The target was an anti-sigma factor antagonist from Actinomycetes.

Target sequence: MSPLQITVRNAASGPVLGIIGELDHTTAPQLRDLLATLTLQPGQRLVLDLGRMQFCDSSGITALIVARNHALAAQADITLAAVPAHTLRVLHIVGLDQVFRLNPDSQAATQP

Starting nanobody, numbered sequentially along the chain: EVQLVESGGGLVQAGGSLRLSCVASGITDMSGVHAWYRQPPGNERDWVATIMGGDKFYADSVKGRFTVSRDNAKNTLYLQMNSLEPEDTATYYCWDANNKIWGQGTLVTVSS

Here is the predicted structure of the unmutated complex.
Amino acid sequence: MSPLQITVRNAASGPVLGIIGELDHTTAPQLRDLLATLTLQPGQRLVLDLGRMQFCDSSGITALIVARNHALAAQADITLAAVPAHTLRVLHIVGLDQVFRLNPDSQAATQP
Amino acid sequence: EVQLVESGGGLVQAGGSLRLSCVASGITDMSGVHAWYRQPPGNERDWVATIMGGDKFYADSVKGRFTVSRDNAKNTLYLQMNSLEPEDTATYYCWDANNKIWGQGTLVTVSS
Repeated sequence: MSPLQITVRNAASGPVLGIIGELDHTTAPQLRDLLATLTLQPGQRLVLDLGRMQFCDSSGITALIVARNHALAAQADITLAAVPAHTLRVLHIVGLDQVFRLNPDSQAATQP
Repeated sequence: EVQLVESGGGLVQAGGSLRLSCVASGITDMSGVHAWYRQPPGNERDWVATIMGGDKFYADSVKGRFTVSRDNAKNTLYLQMNSLEPEDTATYYCWDANNKIWGQGTLVTVSS
């Protein structure tokens, strides 16, 4: 049983990935592999819904950066939605809360 | 024991350049998340730059002027500061996210 589950759905703005469980050095390759198969079009938005992410270490943060780089390479946007408080504190400590677009509500993150 | 020691601060005229170094001891792997912060006189610490793997991120106020880098063989983190302005005057600190430790700081004074 994998400690990480990634759900995929399509919103009008672009794909939405739900990150469920633990995102760490062991599980981060699952996200990277999924991103490699994901097609983004210019002007779309990749949303990472972190509302059910229960753990995220530095390897997990790096995987979020890989997702951002993937979106930017496709001339698309990225938003992190529903970031848990413990992860938000880590992002703040390393200044990445100023780098990522954050939205507390995953439904609102899919809107312009 | 893990320690971070900053150096390279000093007095410089506006428009000048400085290179700060942060030497880490007790760390066997510099591949984690490291950051530069600064504390202007009478103010709180502000985020300046973060390096995570091959990715580099900067506060808007320093983009295009500052470059973060590291040399894993020397366990050293660098901050190259160009086109310095009086507003860059601060004590600069390096920070290691994995060990959650700060250096002692190095003072940079930019005169007009």

All structures and outcomes here were computed, and real binding may differ from these predictions.

The first mutant had methionine in place of Asp55, in the binder's CDR2. The starting design, serving as parent, could not be placed reliably on the target, so Asp55 had no known partners. Per the modelling, methionine appeared to compromise binding. Trading a negative charge for a flexible, greasy side chain left the placement uncertain, with no contacts to explain the result.

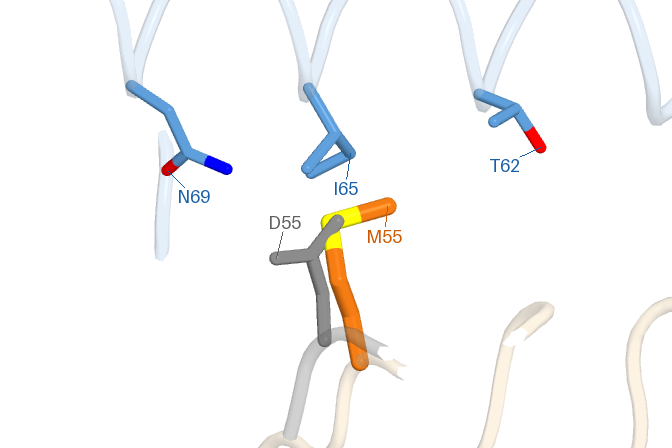
Methionine in place of Asp55, with the old side chain gray, the new one orange, and target residues Thr62, Ile65 and Asn69 blue. The close-ups each come from a single predicted structure, whose polar contacts are dashed; the text counts only contacts that most of the models share.

Next came two CDR2 replacements, tyrosine in place of Thr50 and leucine in place of Phe57, neither of which had assignable contacts in the parent. Incorporating the pair was predicted to reduce affinity. One position grew and the other lost its ring, but with no dependable binding mode I couldn't separate their effects.

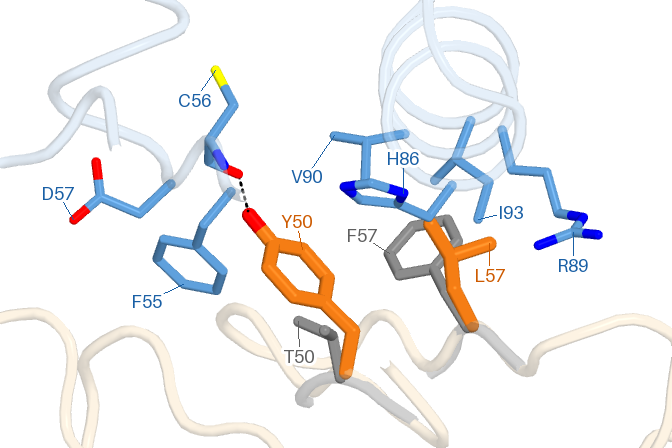
Tyrosine at 50 and leucine at 57, with the old binder laid onto the new pose, beside target residues including Phe55, Val90 and Ile93.

Phe57, its partners still unknown, was then changed alone to serine. Put simply, serine was expected to make this binder stick less tightly. The model again found no convincing fit, so any role for the lost hydrophobic ring was guesswork at this stage.

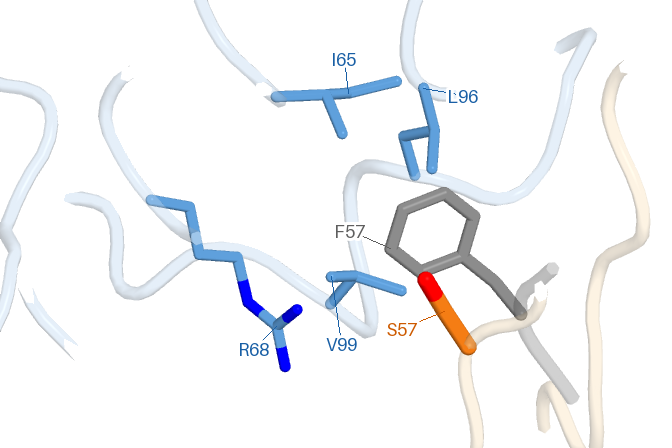
Serine in place of Phe57, with target residues Ile65, Arg68, Leu96 and Val99.

Another mutant had valine in place of Thr50, which likewise had no established contacts. Against the target, it performed worse than the parent in the prediction. The complex remained unresolved. Valine is nearly threonine's shape, with a methyl where the hydroxyl was, so the hydroxyl may have mattered.

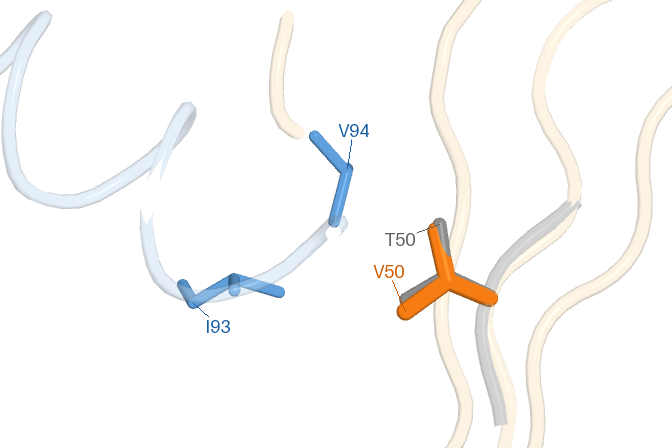
Valine in place of Thr50, with the old binder laid onto the new pose, beside target residues Ile93 and Val94.

The same two unplaced CDR2 residues were then enlarged together, with isoleucine in place of Thr50 and tryptophan in place of Phe57. This one was a drop, with weaker predicted binding. The added hydrophobic bulk brought no trustworthy interface, and neither replacement could be singled out.

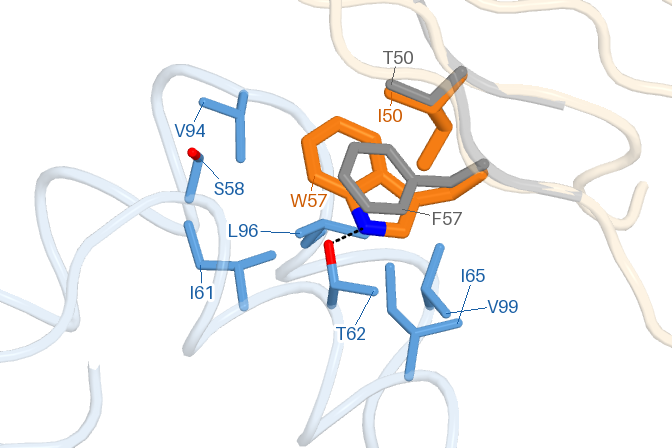
Isoleucine at 50 and tryptophan at 57, with the old binder laid onto the new pose, beside target residues including Ile65, Val94 and Leu96.

Glycine in place of Asp55 was paired with leucine in place of Phe57, again with no parent contacts to go on. By the calculation, the combination appeared to weaken binding. Glycine loosens a loop and leucine offers less surface than phenylalanine, but the structure was too uncertain to test either explanation.

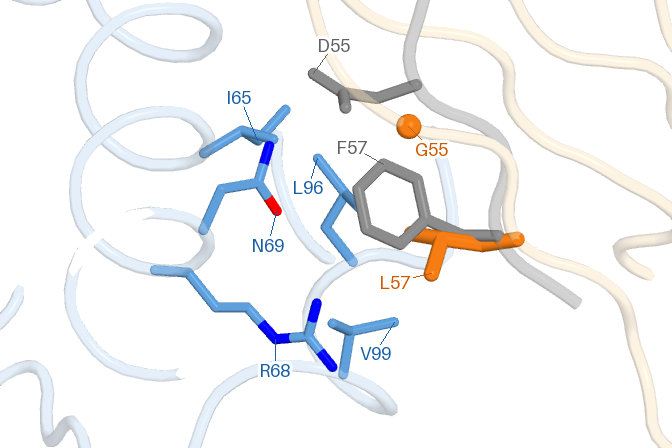
Glycine at 55 and leucine at 57, with target residues including Ile65, Asn69 and Leu96.

The next mutant combined tyrosine in place of Phe57 with leucine in place of Ala97, in CDR3. Neither old residue had a defined partner. Incorporating both was predicted to leave affinity about the same, and the starting design remained the parent. Tyrosine preserved the aromatic ring, which might have helped it be tolerated, though the binder's position was still unsettled.

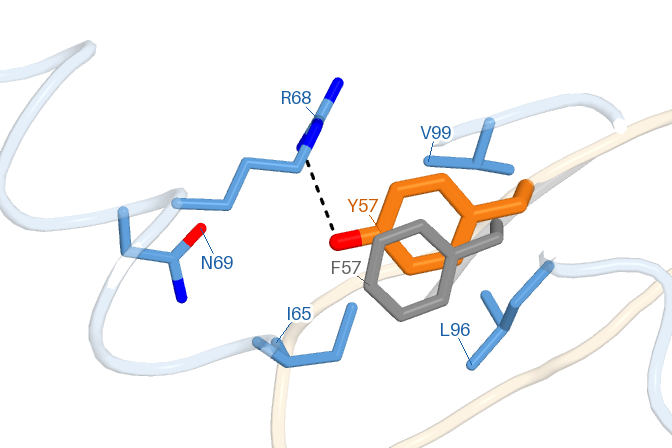
Tyrosine in place of Phe57, with target residues Ile65, Arg68, Asn69, Leu96 and Val99.

Then came isoleucine in place of Val33, in CDR1, with tyrosine in place of Asp55, both without known contacts beforehand. In short, the pair was predicted to make the binder stick more tightly, and this mutant became the parent. There was now a credible complex, in which Ile33 rested against the target's Ser58 and Val94, and Tyr55 against its Ile65. Both new side chains plausibly suited this largely nonpolar helical surface, but they arrived together and neither could take the credit alone. At 55, being hydrophobic was apparently not enough by itself, given the methionine result.

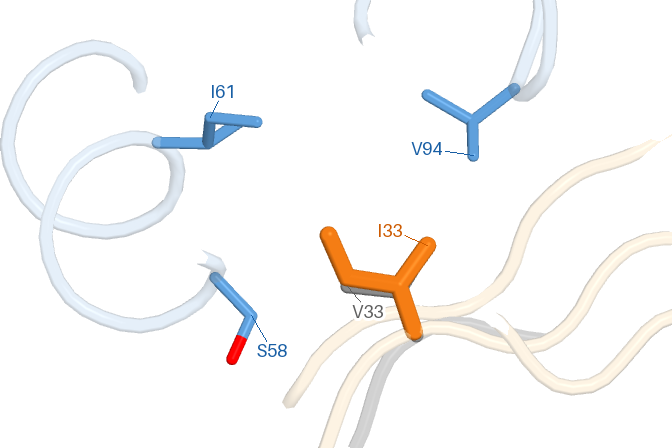
Isoleucine in place of Val33, with target residues Ser58, Ile61 and Val94.

On that parent, glycine went in place of Phe57, whose ring lay against the target's Ile65, Leu96 and Val99. The mutant performed far worse than the parent in the model, and the well-defined binding mode vanished. The ring had probably been an anchor across those aliphatic side chains, which would also fit the earlier results with serine and leucine.

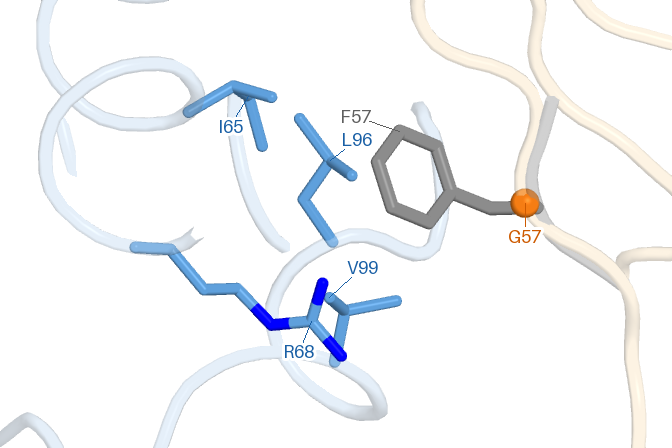
Glycine in place of Phe57, with target residues Ile65, Arg68, Leu96 and Val99.

Asparagine was tried in place of Ala97, a CDR3 residue that only grazed the target's Val94. It was a keeper, with better predicted binding, and became the new parent. Asn97 made proper contact with Val94, presumably through its longer reach. Size may not have been the whole story, since the similarly sized leucine had brought no gain, albeit in a double mutant on a different parent.

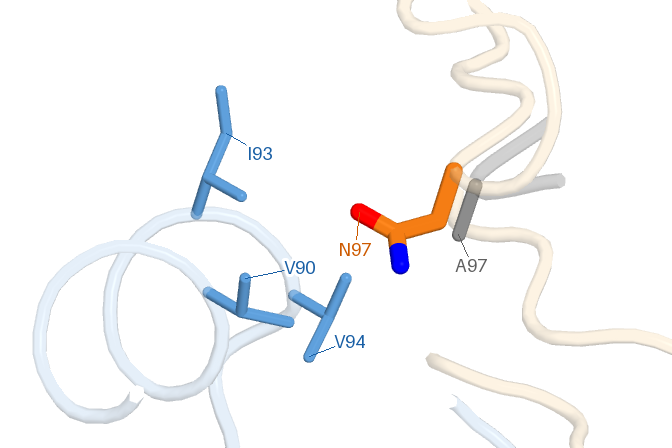
Asparagine in place of Ala97, with target residues Val90, Ile93 and Val94.

Phenylalanine then went in place of Met30, a CDR1 residue with no consistent target contact. Per the prediction, this appeared to be neutral, and the parent was unchanged. Phe30 found no lasting partner either, so the position probably lay outside the interface.

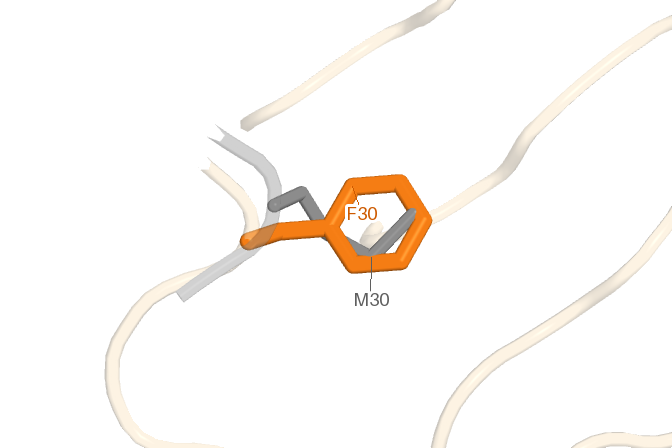
Phenylalanine in place of Met30, with no target residue near enough to draw.

The following mutant had valine in place of Trp95, at the base of CDR3, where the tryptophan leaned on the target's Ile93. Incorporating valine was predicted to boost affinity greatly, and it was carried forward. Val95 still touched Ile93, but the surroundings rearranged. The binder's Ala35 and Met52 gained packing on target Val94, and its Thr50 on target Leu96. Meanwhile, binder Ile33 came away from Ser58 and Val94, and the framework's Trp47 stopped packing on Val94. My reading was that the bulky indole had propped the surfaces apart, and a compact side chain let the target settle closer.

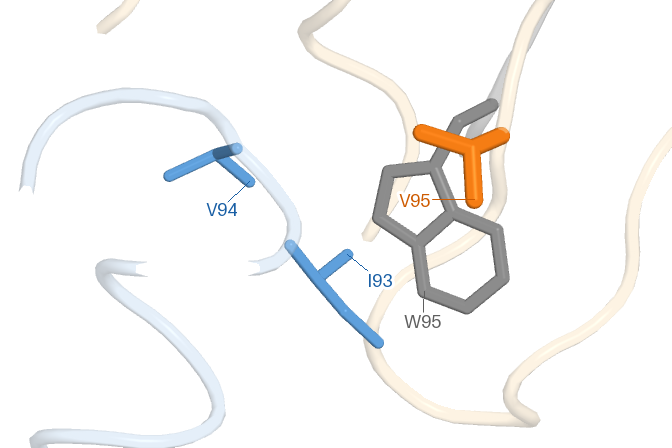
Valine in place of Trp95, with target residues Ile93 and Val94.

Alanine in place of Gly53 added a methyl group in CDR2, where the glycine just brushed the target's Thr62. Put simply, the binder was expected to hold on less tightly. Ala53 did no more than brush Thr62 itself. The binder's Met52 shifted from target Val94 toward Ser58 and Thr62, and although Ile33 regained Val94, Tyr55 lost target Val66 and Val95 lost target Ile93. The loop may have needed a backbone shape that glycine adopts more easily.

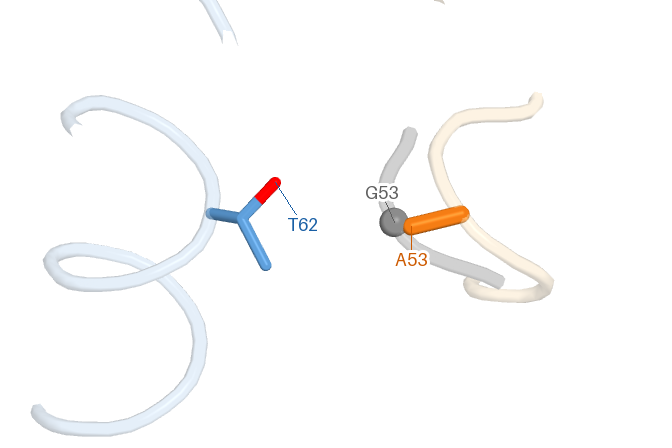
Alanine in place of Gly53, with target residue Thr62.

Next was serine in place of Ala35, a CDR1 residue whose methyl sat against the target's Val94. This mutant fared far worse than the parent in the calculation. Ser35 hardly reached Val94. The framework's Tyr37 lost its hydrogen bond to the backbone of target His92 and its packing on Ile93, while Thr50 lost target Leu96. The binder's Ile33 and Trp47 moved onto Val94 without making up the difference. A hydroxyl is costly to bury beside a hydrocarbon, and it likely unsettled this snug spot.

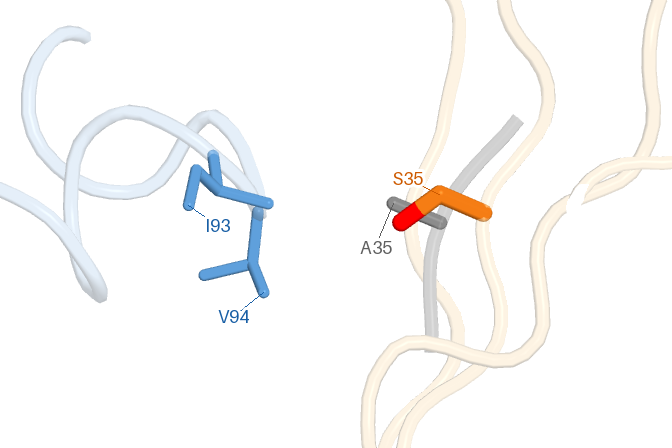
Serine in place of Ala35, with target residues Ile93 and Val94.

Aspartate in place of Thr50 came together with arginine in place of Asn97. Thr50 had hydrogen-bonded to the backbone of target Val94 and packed against Val94 and Leu96, while Asn97 touched the target's Ile93 and Val94. The pair was a clear drop, with far weaker predicted binding. No reliable complex survived. Either charge could have been unwelcome against such a nonpolar patch, and this mutant couldn't say which mattered more.

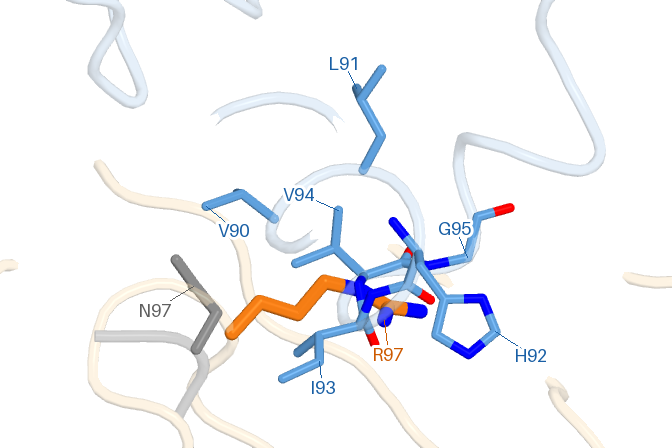
Arginine in place of Asn97, with the mutant laid onto the earlier design's pose, beside target residues including His92, Ile93 and Val94.

Serine in place of Thr50 removed only a methyl group from the residue that bonded to target Val94 and packed on Val94 and Leu96. Per the model, this appeared to compromise binding severely. Ser50 kept the backbone hydrogen bond but neither packing contact. The binder's Ala35 and Met52 also lost Val94, with Ile33 and Trp47 touching it instead. The hydrogen bond alone seemed insufficient. Taken with the earlier valine mutant, this suggested that threonine's methyl and hydroxyl were both useful.

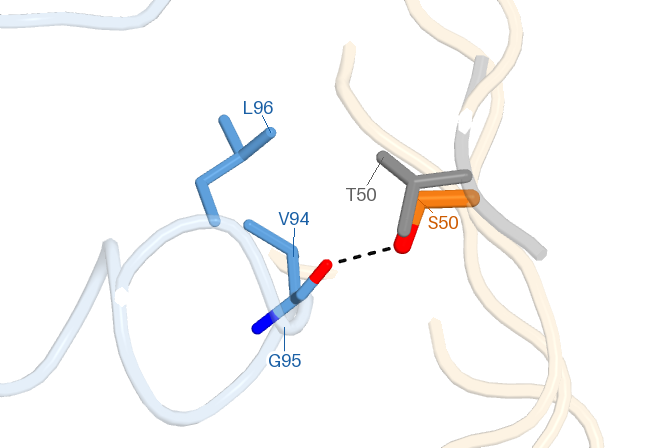
Serine in place of Thr50, with target residues Val94, Gly95 and Leu96.

Isoleucine then went in place of both Thr50, the partner of target Val94 and Leu96, and Val95, the partner of target Ile93. Incorporating the two was predicted to reduce affinity sharply, and the model could no longer place the binder with confidence. Isoleucine cannot make threonine's side-chain hydrogen bond, and both sites gained bulk, so lost bonding, crowding or both could have been responsible.

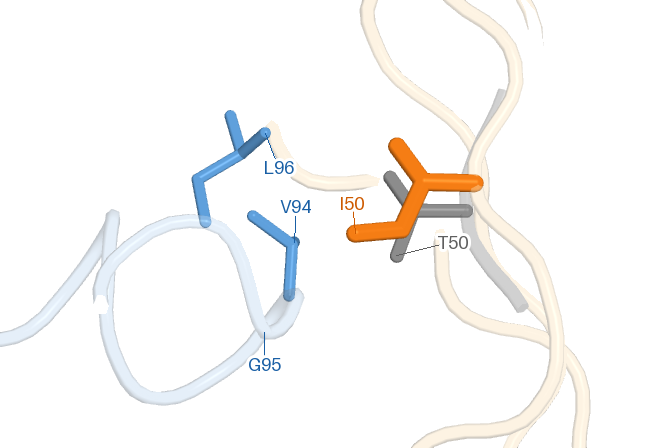
Isoleucine in place of Thr50, with target residues Val94, Gly95 and Leu96.

Phenylalanine in place of Met30 returned, this time with isoleucine in place of Met52 in CDR2. Met30 had no steady partner, whereas Met52 lay against the target's Ile61, Ile65 and Val94. The pair was expected to make the binder stick more tightly, and this mutant became the parent. Ile52 kept Ile61 and Ile65 but gave up Val94, while the binder's Ile33 regained Ser58 and Val94. Tyr55 lost target Val66, and both Val95 and Asn97 lost target Ile93. Phe30 still stayed clear of the target and had been neutral on an earlier parent. That made the stiffer, branched Ile52 the likelier contributor, though it was never tested alone.

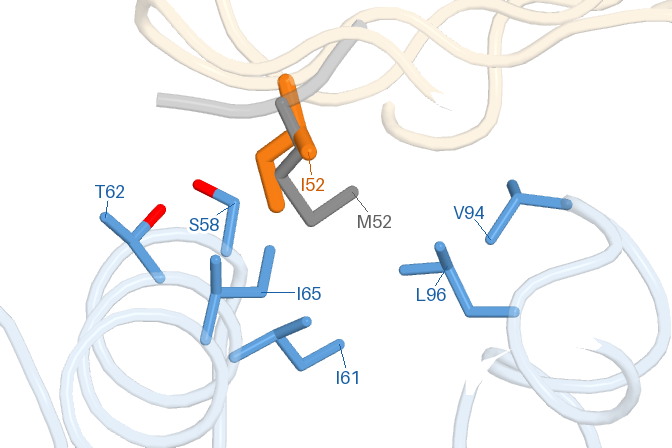
Isoleucine in place of Met52, with target residues including Ile61, Ile65 and Val94.

Glycine was then put in place of Ile52, which packed against the target's Ile61 and Ile65. The mutant performed worse than the parent in the prediction. Gly52 made only glancing contact with Ile65. Other binder residues adjusted, with Ile33 reaching target Ile61, Tyr55 swapping target Thr62 for Asn69, and Asn98 hydrogen-bonding to target Ser58. Trp47, however, lost its hydrogen bond to the backbone of target Val94. The new contacts apparently couldn't replace a hydrophobic side chain covering both isoleucines.

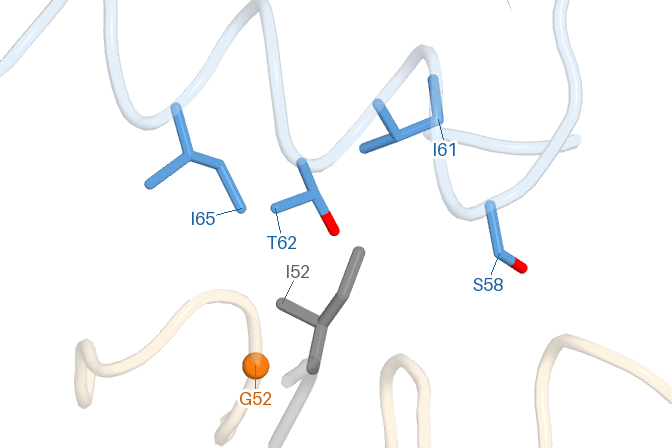
Glycine in place of Ile52, with target residues Ser58, Ile61, Thr62 and Ile65.

The best design overall therefore carried Phe30, Ile33, Ile52, Tyr55, Val95 and Asn97. It had a confidently modelled interface and far better predicted binding than the start.

Final sequence: EVQLVESGGGLVQAGGSLRLSCVASGITDFSGIHAWYRQPPGNERDWVATIIGGYKFYADSVKGRFTVSRDNAKNTLYLQMNSLEPEDTATYYCVDNNNKIWGQGTLVTVSS

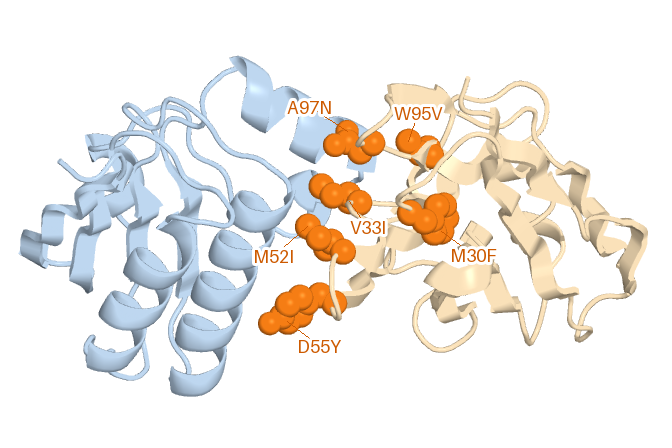
The final complex, with the target pale blue, the binder pale orange and the side chains that differ from the start as orange spheres.

For this target, the predictions favored close hydrophobic packing around Val94 and Ile65, secured by hydrogen bonds to exposed backbone. Target Val94 was met by the binder's Ile33, a small nonpolar Ala35 and a neutral Asn97. Threonine was preferred at binder position 50, where it bonded to the Val94 backbone and packed on target Leu96. The framework took part as well. Tyr37 bonded to the backbone of target His92 and Ile93, and Trp47 bonded to that of Val94 while covering target Gly95, Gln98 and Val99.

Around target Ile65, the models favored an aliphatic side chain at binder position 52 and aromatic rings at 55 and 57, with Phe57 extending to target Leu96 and Val99. They also preferred glycine at 53 and a compact valine at 95, while position 30 seemed to matter little. The things to avoid, going by these predictions, were tryptophan's bulk at 95, a hydroxyl at 35, any of the tested departures from Thr50, stripping the side chain from 52 or 57, and probably charges facing the target's Ile93 and Val94.